# Substitutions in an antibody Fv against a DUF503 protein

The target is a bacterial DUF503 domain-containing protein. Its site spans helices, strands and loops, with charged side chains set among hydrophobic groups and exposed backbone.

Target sequence: MVVGIARYELVLHAPQNLKEKRGIVRKILGRCRERFPISAAEVGCHDLWQRASIGVAVVVADEAEADSVFARIEEEIDRIGLAEVCDRETEFVHL

Starting Fv: VH: QVQLVQSGAEVKKPGASVKVSCKASGYTFTDVIINWMRQAPGQGLEWMGWIHPEFGLTNYADKFQGRVTFTLDTSISTAYMELSRLRSDDTAVYYCARNLLVGLRVYWAFGIWGQGTLVTVSS VL: DVVMTQSPLSLPVTLGQPASISCRSSQSLLERNGNNLLHWYLQKPGQSPQLLIYLGSNRASGVPDRFSGSGSGTDFTLKISRVEAEDVGVYYCMQTLYRPYTFGQGTKLEIK

Co-folded model of the target and the binder:
């Protein structure tokens, strides 16, 4: 059993204040939770309107499955078009 | 092929409203953000705002806040721009355009434009 | 608002000769991720704008390789290596880093 952990660093092009940023991040998180079997939250850059840090966790059989989910999440964020993924870091916990 | 087809020219009096349509074809309408621009006669281009068709999220340039409304009818793949309390300086060609799509990735360049809709405001 | 300043505003060119258009922004358009949020459009007479270059230097699909974009930060250049009759129109640069998104005033390219 593997717990996959990912952190996505996002650049947001549209917001000009924190209220607009929070609305966009909330939509992205909601869509990712809806489409993928994950736990997700904003975990950093809370005070920046053009940046967000999103954390994701998934329970899978192996690292390859976790990496596949993380790649699909990145594709979904890119497809939405409200933010750009500029970095992704991953960690795995084997149990 | 991908195209955006806009409604025809309109003549309006000051104080009236206008609603311009932008019908998309050749792609999944809800996948890509629609922007609205205008160009006064002999002038450059001005961005008015955008709408995200999947989420209905809107963003209006401050200059137009309170006068412009973007709406959708996803059943017919159509976006609308309504501008109220028209003035003579609102005379312009109005354009819809969608964000550039390269593969699965959306960019904030405007890749496909509608043909434009002339709106004339005169007494 | 970010001011986009184009030079020249009028550009008469002999067929087959190179052309160069400058665009300067009042603020840097370079994001932390390394992208320049600067794009180039051509509006041919009687037509809507069409995208030529995105993110400073990437040619849009179907754009001939005689068009190239360069520059970073505040100073950008569009070059046409050999001007053809079909290149006539008004060229605009546009930034999409800061709201409101803003265009340059345009450069009218004409064949002399």
């Amino acid at each position: 059993m593997v717990v996959g952990i990912a952190r996505y660093e996002l650049v947001l092009h549209a917001p000009q204040n924190l209220k607009e940023k929070r609305g966009i991040v909330r939509k992205i998180l909601g869509r990712c939770r809806e489409r993928f079997p994950i736990s997700a939250a904003e975990v950093g850059c809370h005070d920046l309107w053009q940046r967000a840090s999103i954390g994701v966790a998934v329970v899978v059989a192996d690292e390859a499955e976790a990496d596949s989910v993380f790649a699909r999440i990145e594709e979904e964020i890119d497809r939405i078009g409200l933010a750009e993924v500029c970095d992704r870091e991953t960690e795995f916990v084997h149990l | 092929q991908v195209q955006l087809v806009q409604s025809g020219a309109e003549v309006k009096k000051p104080g009236a409203s206008v609603k311009v349509s932008c019908k998309a074809s050749g792609y999944t309408f809800t996948d890509v953000i629609i922007n609205w621009m205008r160009q006064a006669p002999g002038q450059g281009l001005e961005w008015m705002g955008w709408i995200h068709p999947e989420f209905g999220l809107t963003n209006y340039a401050d200059k137009f806040q309170g006068r412009v409304t973007f709406t959708l009818d996803t059943s017919i793949s159509t976006a609308y721009m309504e501008l109220s309390r028209l003035r003579s300086d609102d005379t312009a060609v109005y354009y819809c355009a969608r964000n550039l799509l390269v593969g699965l990735r959306v960019y904030w360049a405007f890749g496909i434009w509608g043909q434009g809709t002339l709106v004339t405001v005169s007494s | 608002d970010v001011v986009m300043t184009q030079s020249p505003l009028s550009l008469p060119v002999t067929l087959g000769q190179p052309a160069s258009i400058s665009c300067r922004s009042s603020q840097s358009l370079l994001e932390r991720n390394g992208n320049n949020l600067l794009h180039w459009y051509l509006q041919k007479p009687g037509q809507s704008p069409q995208l030529l270059i995105y993110l400073g230097s990437n040619r849009a699909s179907g754009v001939p390789d005689r068009f190239s974009g360069s520059g970073s930060g505040t100073d950008f250049t569009l070059k046409i290596s050999r001007v053809e009759a079909e290149d006539v129109g008004v060229y605009y640069c546009m930034q999409t880093l800061y709201r409101p998104y803003t265009f340059g005033q345009g450069t009218k390219l004409e064949i002399k």

Numbering runs sequentially along each chain. Antibody residues carry the prefix VH or VL, and unprefixed residues belong to the target. All structures and binding changes described here are computational predictions, not experimental observations.

In the starting complex, VH aromatic residues gather around L82, VH W108 lies against H13, and VL approaches Q16, R51 and E84. Each step modifies the parent sequence, meaning the best design so far, and is compared with it.

## Step 1: VL R99N

VL R99, in CDR-L3, rests against Q16 and forms a salt bridge with E20. Replacing it with asparagine is predicted to strengthen binding, and the substitution is kept. The new amide hydrogen-bonds to Q16 and the A14 backbone, while VH N59 engages E20. A short polar side chain appears to fit this target loop better.

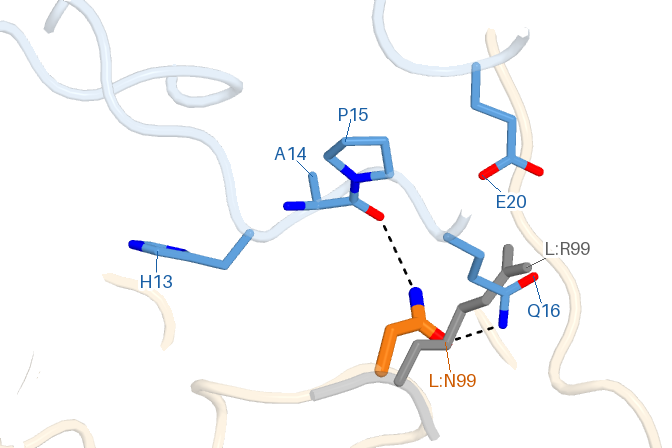
VL R99N beside A14, Q16 and E20, with the old side chain gray, the new one orange and target residues blue. Throughout, dashed lines are the polar contacts of just the one model drawn; only those that persist from model to model count as bonds in the text.

## Step 2: VH I33M, VH N59H and VH V106K

In the parent sequence, VH I33 touches L82, VH N59 contacts Q16 and E20, and VH V106 lies on G81. Changing them to methionine, histidine and lysine is predicted to be strongly deleterious, and the set is discarded. The variant cannot be placed reliably on the target, so its contacts offer no explanation.

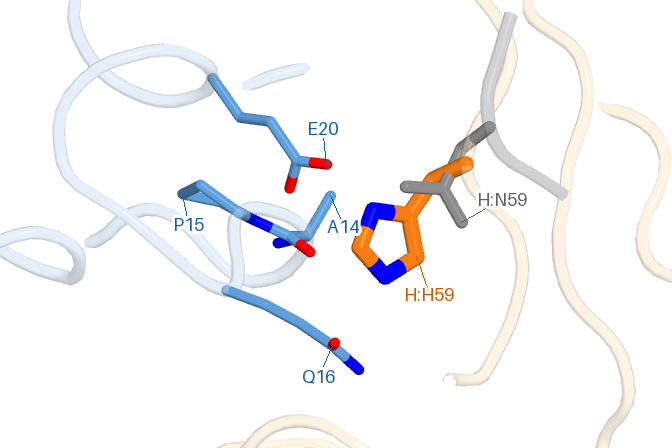
VH N59H near A14, Q16 and E20.

## Step 3: VH V106N, VL E31Q and VL R32E

VH V106 meets G81 from CDR-H3. In CDR-L1, VL E31 hydrogen-bonds to H13 but sits near the acidic E84, and VL R32 lies against the basic R51. With the three substitutions, predicted binding is improved, and all enter the parent sequence.

VH N106 stays on G81, VL Q31 grazes V11 and E84, and VL E32 forms a salt bridge with R51. Relief of like-charge repulsion is a plausible contributor, although this step cannot apportion the credit.

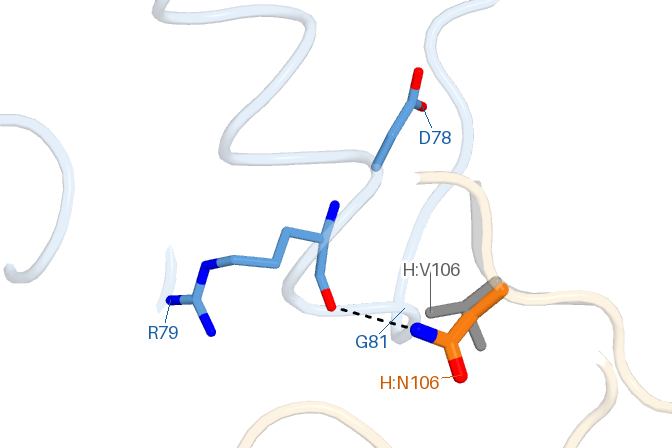
VH V106N beside D78, R79 and G81.

## Step 4: VH N106V

The asparagine on G81 reverts to valine, with the VL substitutions left in place. This is predicted to weaken binding, so asparagine stays. Valine still touches G81, but hydrogen bonds from VL to H13 and E84 disappear as VH gains other contacts. The reversion suggests that asparagine contributes in its own right, perhaps by influencing how the Fv sits.

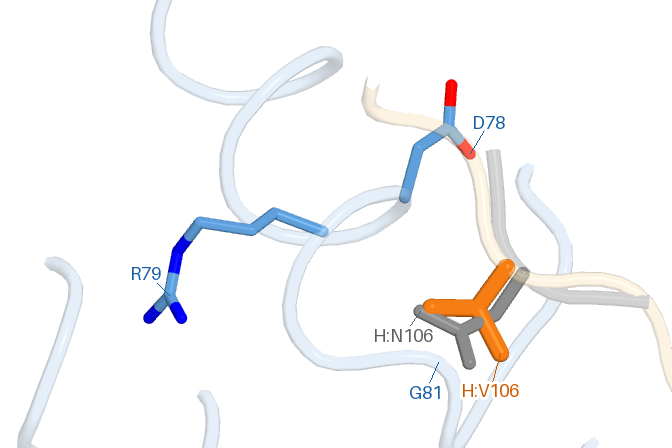
VH N106V with D78, R79 and G81.

## Step 5: VH N59T

Threonine replaces VH N59, a CDR-H2 residue that hydrogen-bonds to E20. Predicted binding is reduced, and the parent sequence stands. Threonine preserves that bond, packs against A14 and bonds to its backbone, so the contacts do not account for the loss.

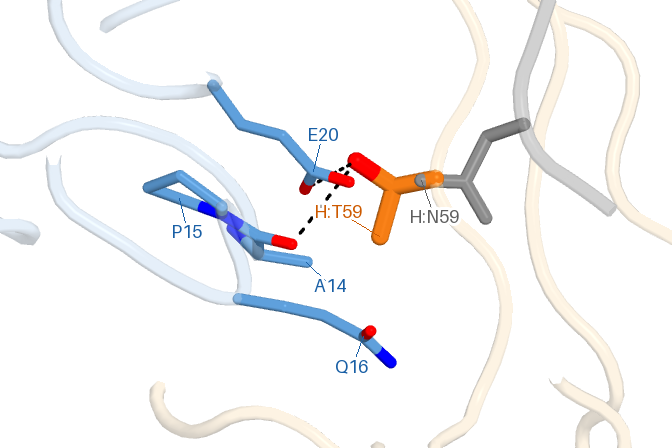
VH N59T near A14, Q16 and E20.

## Step 6: VH N106T

VH N106, against G81, now becomes threonine. The substitution is predicted to be deleterious and is dropped. Threonine only brushes D78 and G81. Both it and valine branch at the β-carbon, a shape that may suit this position less well than that of asparagine.

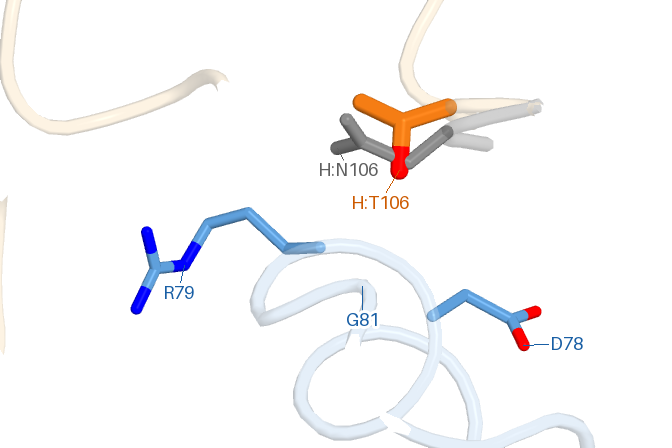
VH N106T beside D78, R79 and G81.

## Step 7: VL Q31L

VL Q31 makes only marginal contact with V11 and E84. Leucine in its place is predicted to be beneficial and is carried forward. It packs against E84 and C86, suggesting that this strand offers useful nonpolar surface despite its charge. Contacts also shift elsewhere: VH W50 gains a hydrogen bond to the H13 backbone, and VH D31 loses its salt bridge with R79.

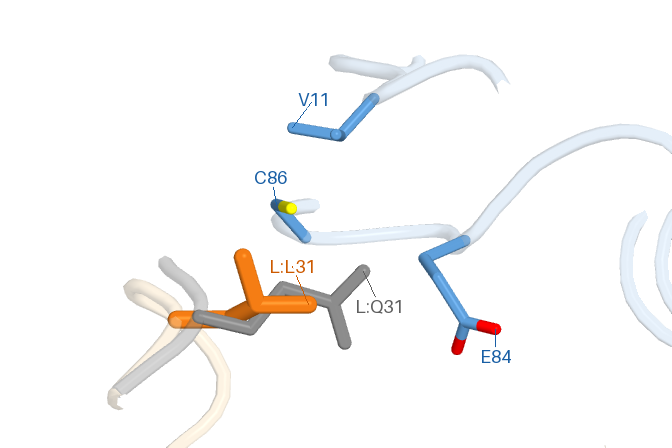
VL Q31L near V11, E84 and C86, with the earlier binder superimposed on the new pose.

## Step 8: VL N33M

VL N33 hydrogen-bonds to the V85 backbone and touches C86. A change to methionine is predicted to weaken binding and is not retained. The C86 contact survives, but the hydrogen bond does not. The strand's exposed backbone probably favors a polar partner here.

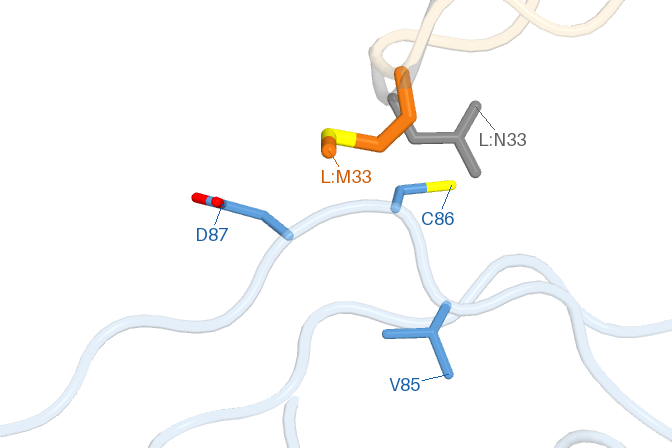
VL N33M alongside V85, C86 and D87.

## Step 9: VL E32S

Serine replaces the glutamate paired with R51. Predicted binding is essentially unchanged, and the parent sequence keeps glutamate. Serine gives up the salt bridge and scarcely reaches C86. If this position helped in step 3, removing arginine may have mattered more than creating an ion pair.

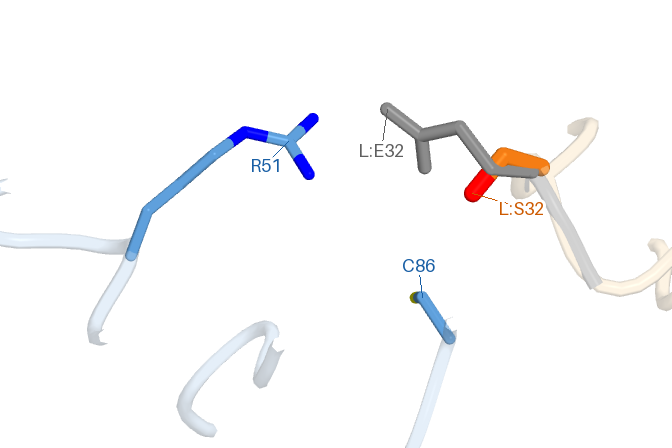
VL E32S with R51 and C86.

## Step 10: VL L37Y

VL L37, which rests on E84, is exchanged for tyrosine. Predicted binding is reduced, so leucine remains. Tyrosine hydrogen-bonds to H13 and E84, but VH W50 and VH N59 lose their bonds to the backbone of H13 and A14, respectively. The larger ring may make its contacts at the expense of VH.

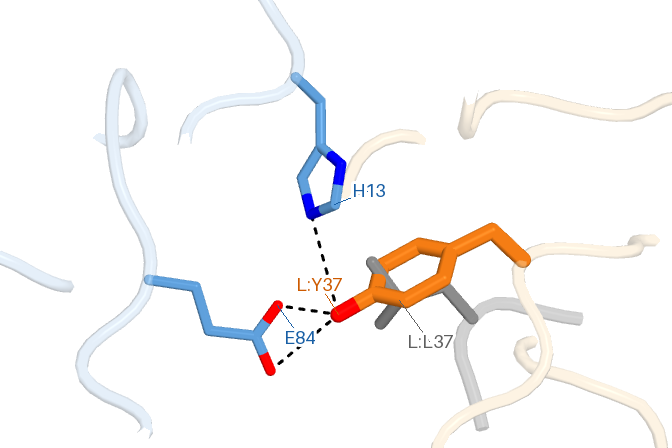
VL L37Y beside H13 and E84.

## Step 11: VH H52Y, VL N33M and VL Y101T

VH H52 bonds to the I80 backbone and touches L82, VL N33 contacts V85 and C86, and VL Y101 bonds to H13 while resting on A14. Together, the substitutions are predicted to weaken binding greatly, and none is kept.

VH Y52 preserves the histidine's contacts, whereas VL M33 loses the V85 bond and VL T101 has no stable partner. The methionine is unfavorable alone, but the shares of the other two are unresolved.

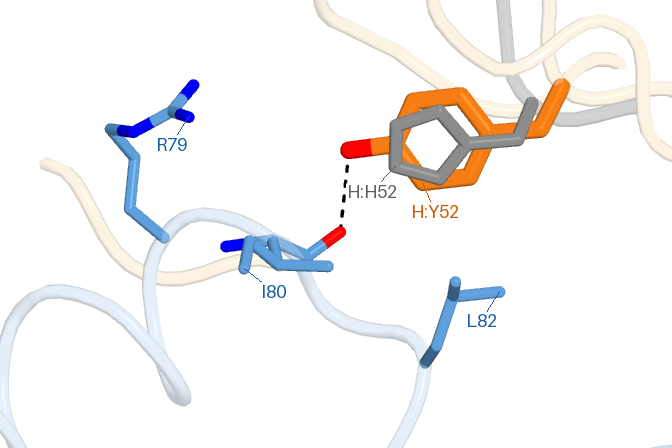
VH H52Y near R79, I80 and L82.

## Step 12: VH I33M, VH W50Y and VL L97N

VH I33 touches G81, VH W50 bonds to the H13 backbone and packs against I24 and L82, and VL L97 bonds through its own backbone to Q50. The combined change is predicted to be strongly deleterious and is rejected.

The G81 and Q50 contacts persist, but VH Y50 lacks the H13 bond and VL L31 leaves E84 and C86. Losing the indole may matter, although no variant tests it alone.

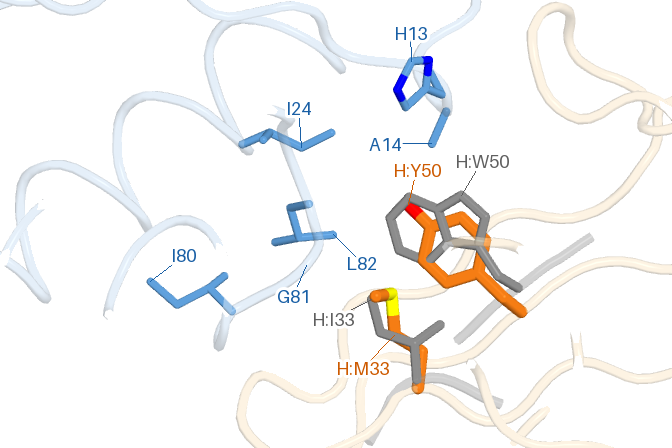
VH W50Y and VH I33M among H13, A14, I24, G81 and L82.

## Step 13: VL Y101W

Tryptophan replaces the CDR-L3 tyrosine that contacts H13 and A14. This is predicted to weaken binding, and tyrosine is retained. The new ring still covers A14 but makes no hydrogen bond to H13, which points to a role for the tyrosine hydroxyl.

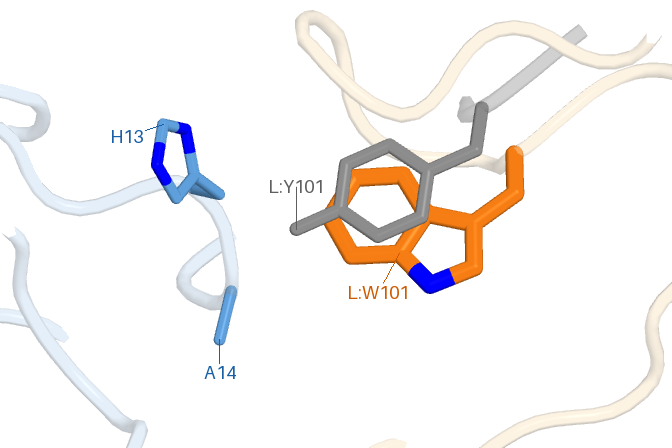
VL Y101W beside H13 and A14.

## Step 14: VL N99T

VL N99 lies against A14 and Q16 and bonds to the A14 backbone. With threonine, predicted binding is reduced, leaving the parent sequence as it is. The packing remains without the hydrogen bond. Arginine also lacks this bond, so asparagine's reach and geometry probably explain its advantage.

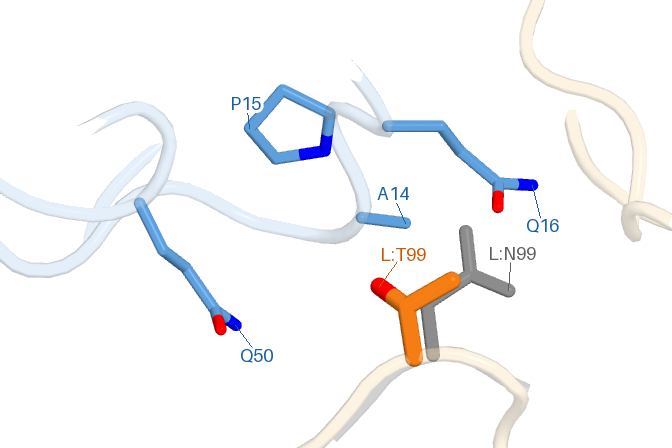
VL N99T near A14, P15, Q16 and Q50.

## Step 15: VH D31Y

VH D31, in CDR-H1, now only skims R79. Substituting tyrosine is predicted to be neutral, and aspartate stays. Tyrosine makes equally little contact, as might be expected at the rim of an interface.

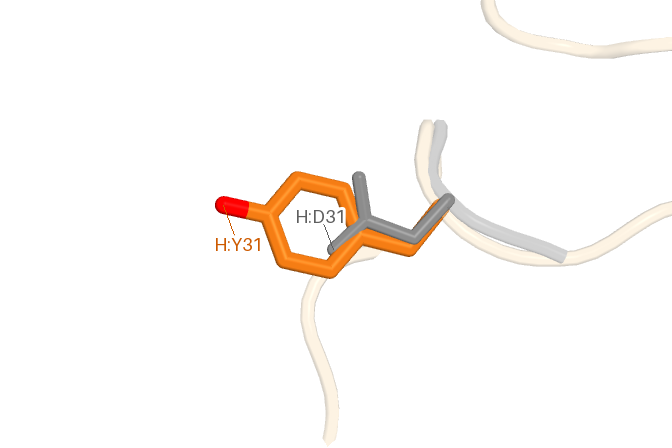
VH D31Y, with no target residue close enough to be drawn.

## Step 16: VH W108R

VH W108, in CDR-H3, packs against H13 and hydrogen-bonds to both H13 and the G81 backbone. Arginine here is predicted to weaken binding sharply and is not adopted. It still touches H13 and finds the V11 backbone, but loses the G81 bond. A flexible, charged side chain seems a poor replacement for a rigid ring bridging these target loops.

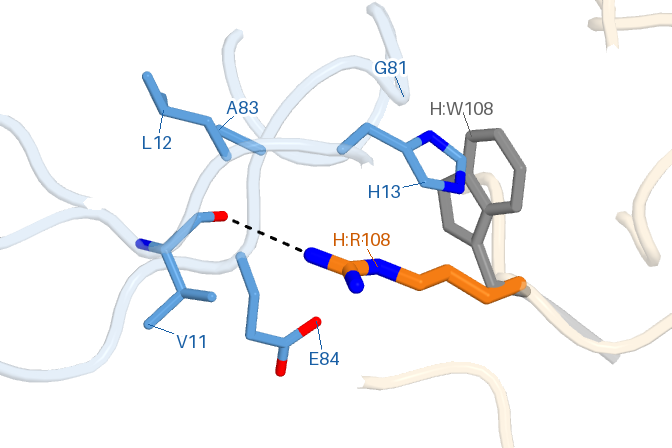
VH W108R among V11, H13, G81 and E84.

## The resulting design

The best design is the one from step 7, with predicted binding greatly improved over the start. It carries VH V106N, VL E31L (by way of glutamine), VL R32E and VL R99N.

Final Fv: VH: QVQLVQSGAEVKKPGASVKVSCKASGYTFTDVIINWMRQAPGQGLEWMGWIHPEFGLTNYADKFQGRVTFTLDTSISTAYMELSRLRSDDTAVYYCARNLLVGLRNYWAFGIWGQGTLVTVSS VL: DVVMTQSPLSLPVTLGQPASISCRSSQSLLLENGNNLLHWYLQKPGQSPQLLIYLGSNRASGVPDRFSGSGSGTDFTLKISRVEAEDVGVYYCMQTLYNPYTFGQGTKLEIK

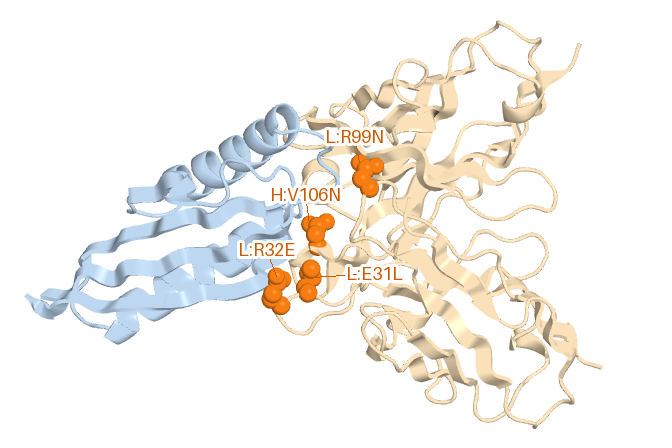
The final complex, with the target pale blue, the binder pale orange and side chains that differ from the start as orange spheres.

## What the target favors

The predictions favor an aromatic core around H13, A14, G81 and L82. Single substitutions support tryptophan at VH 108 and tyrosine at VL 101, both of which combine packing with hydrogen bonding. VH W50, VH H52 and VH F55 also line the modelled interface, although none is tested alone.

Around this core, asparagine is preferred over the alternatives tried at VH 59, VH 106, VL 33 and VL 99, and each bonds to target backbone in the final model. Leucine suits VL 31 and VL 37, against the strand bearing E84. VH 31 and VL 32 are more tolerant.

The predictions argue against trading those asparagines for threonine or nonpolar residues, placing tyrosine at VL 37 or arginine at VH 108, and, less certainly, setting like charges beside R51 and E84. They tend to favor close fit and backbone hydrogen bonds over additional salt bridges.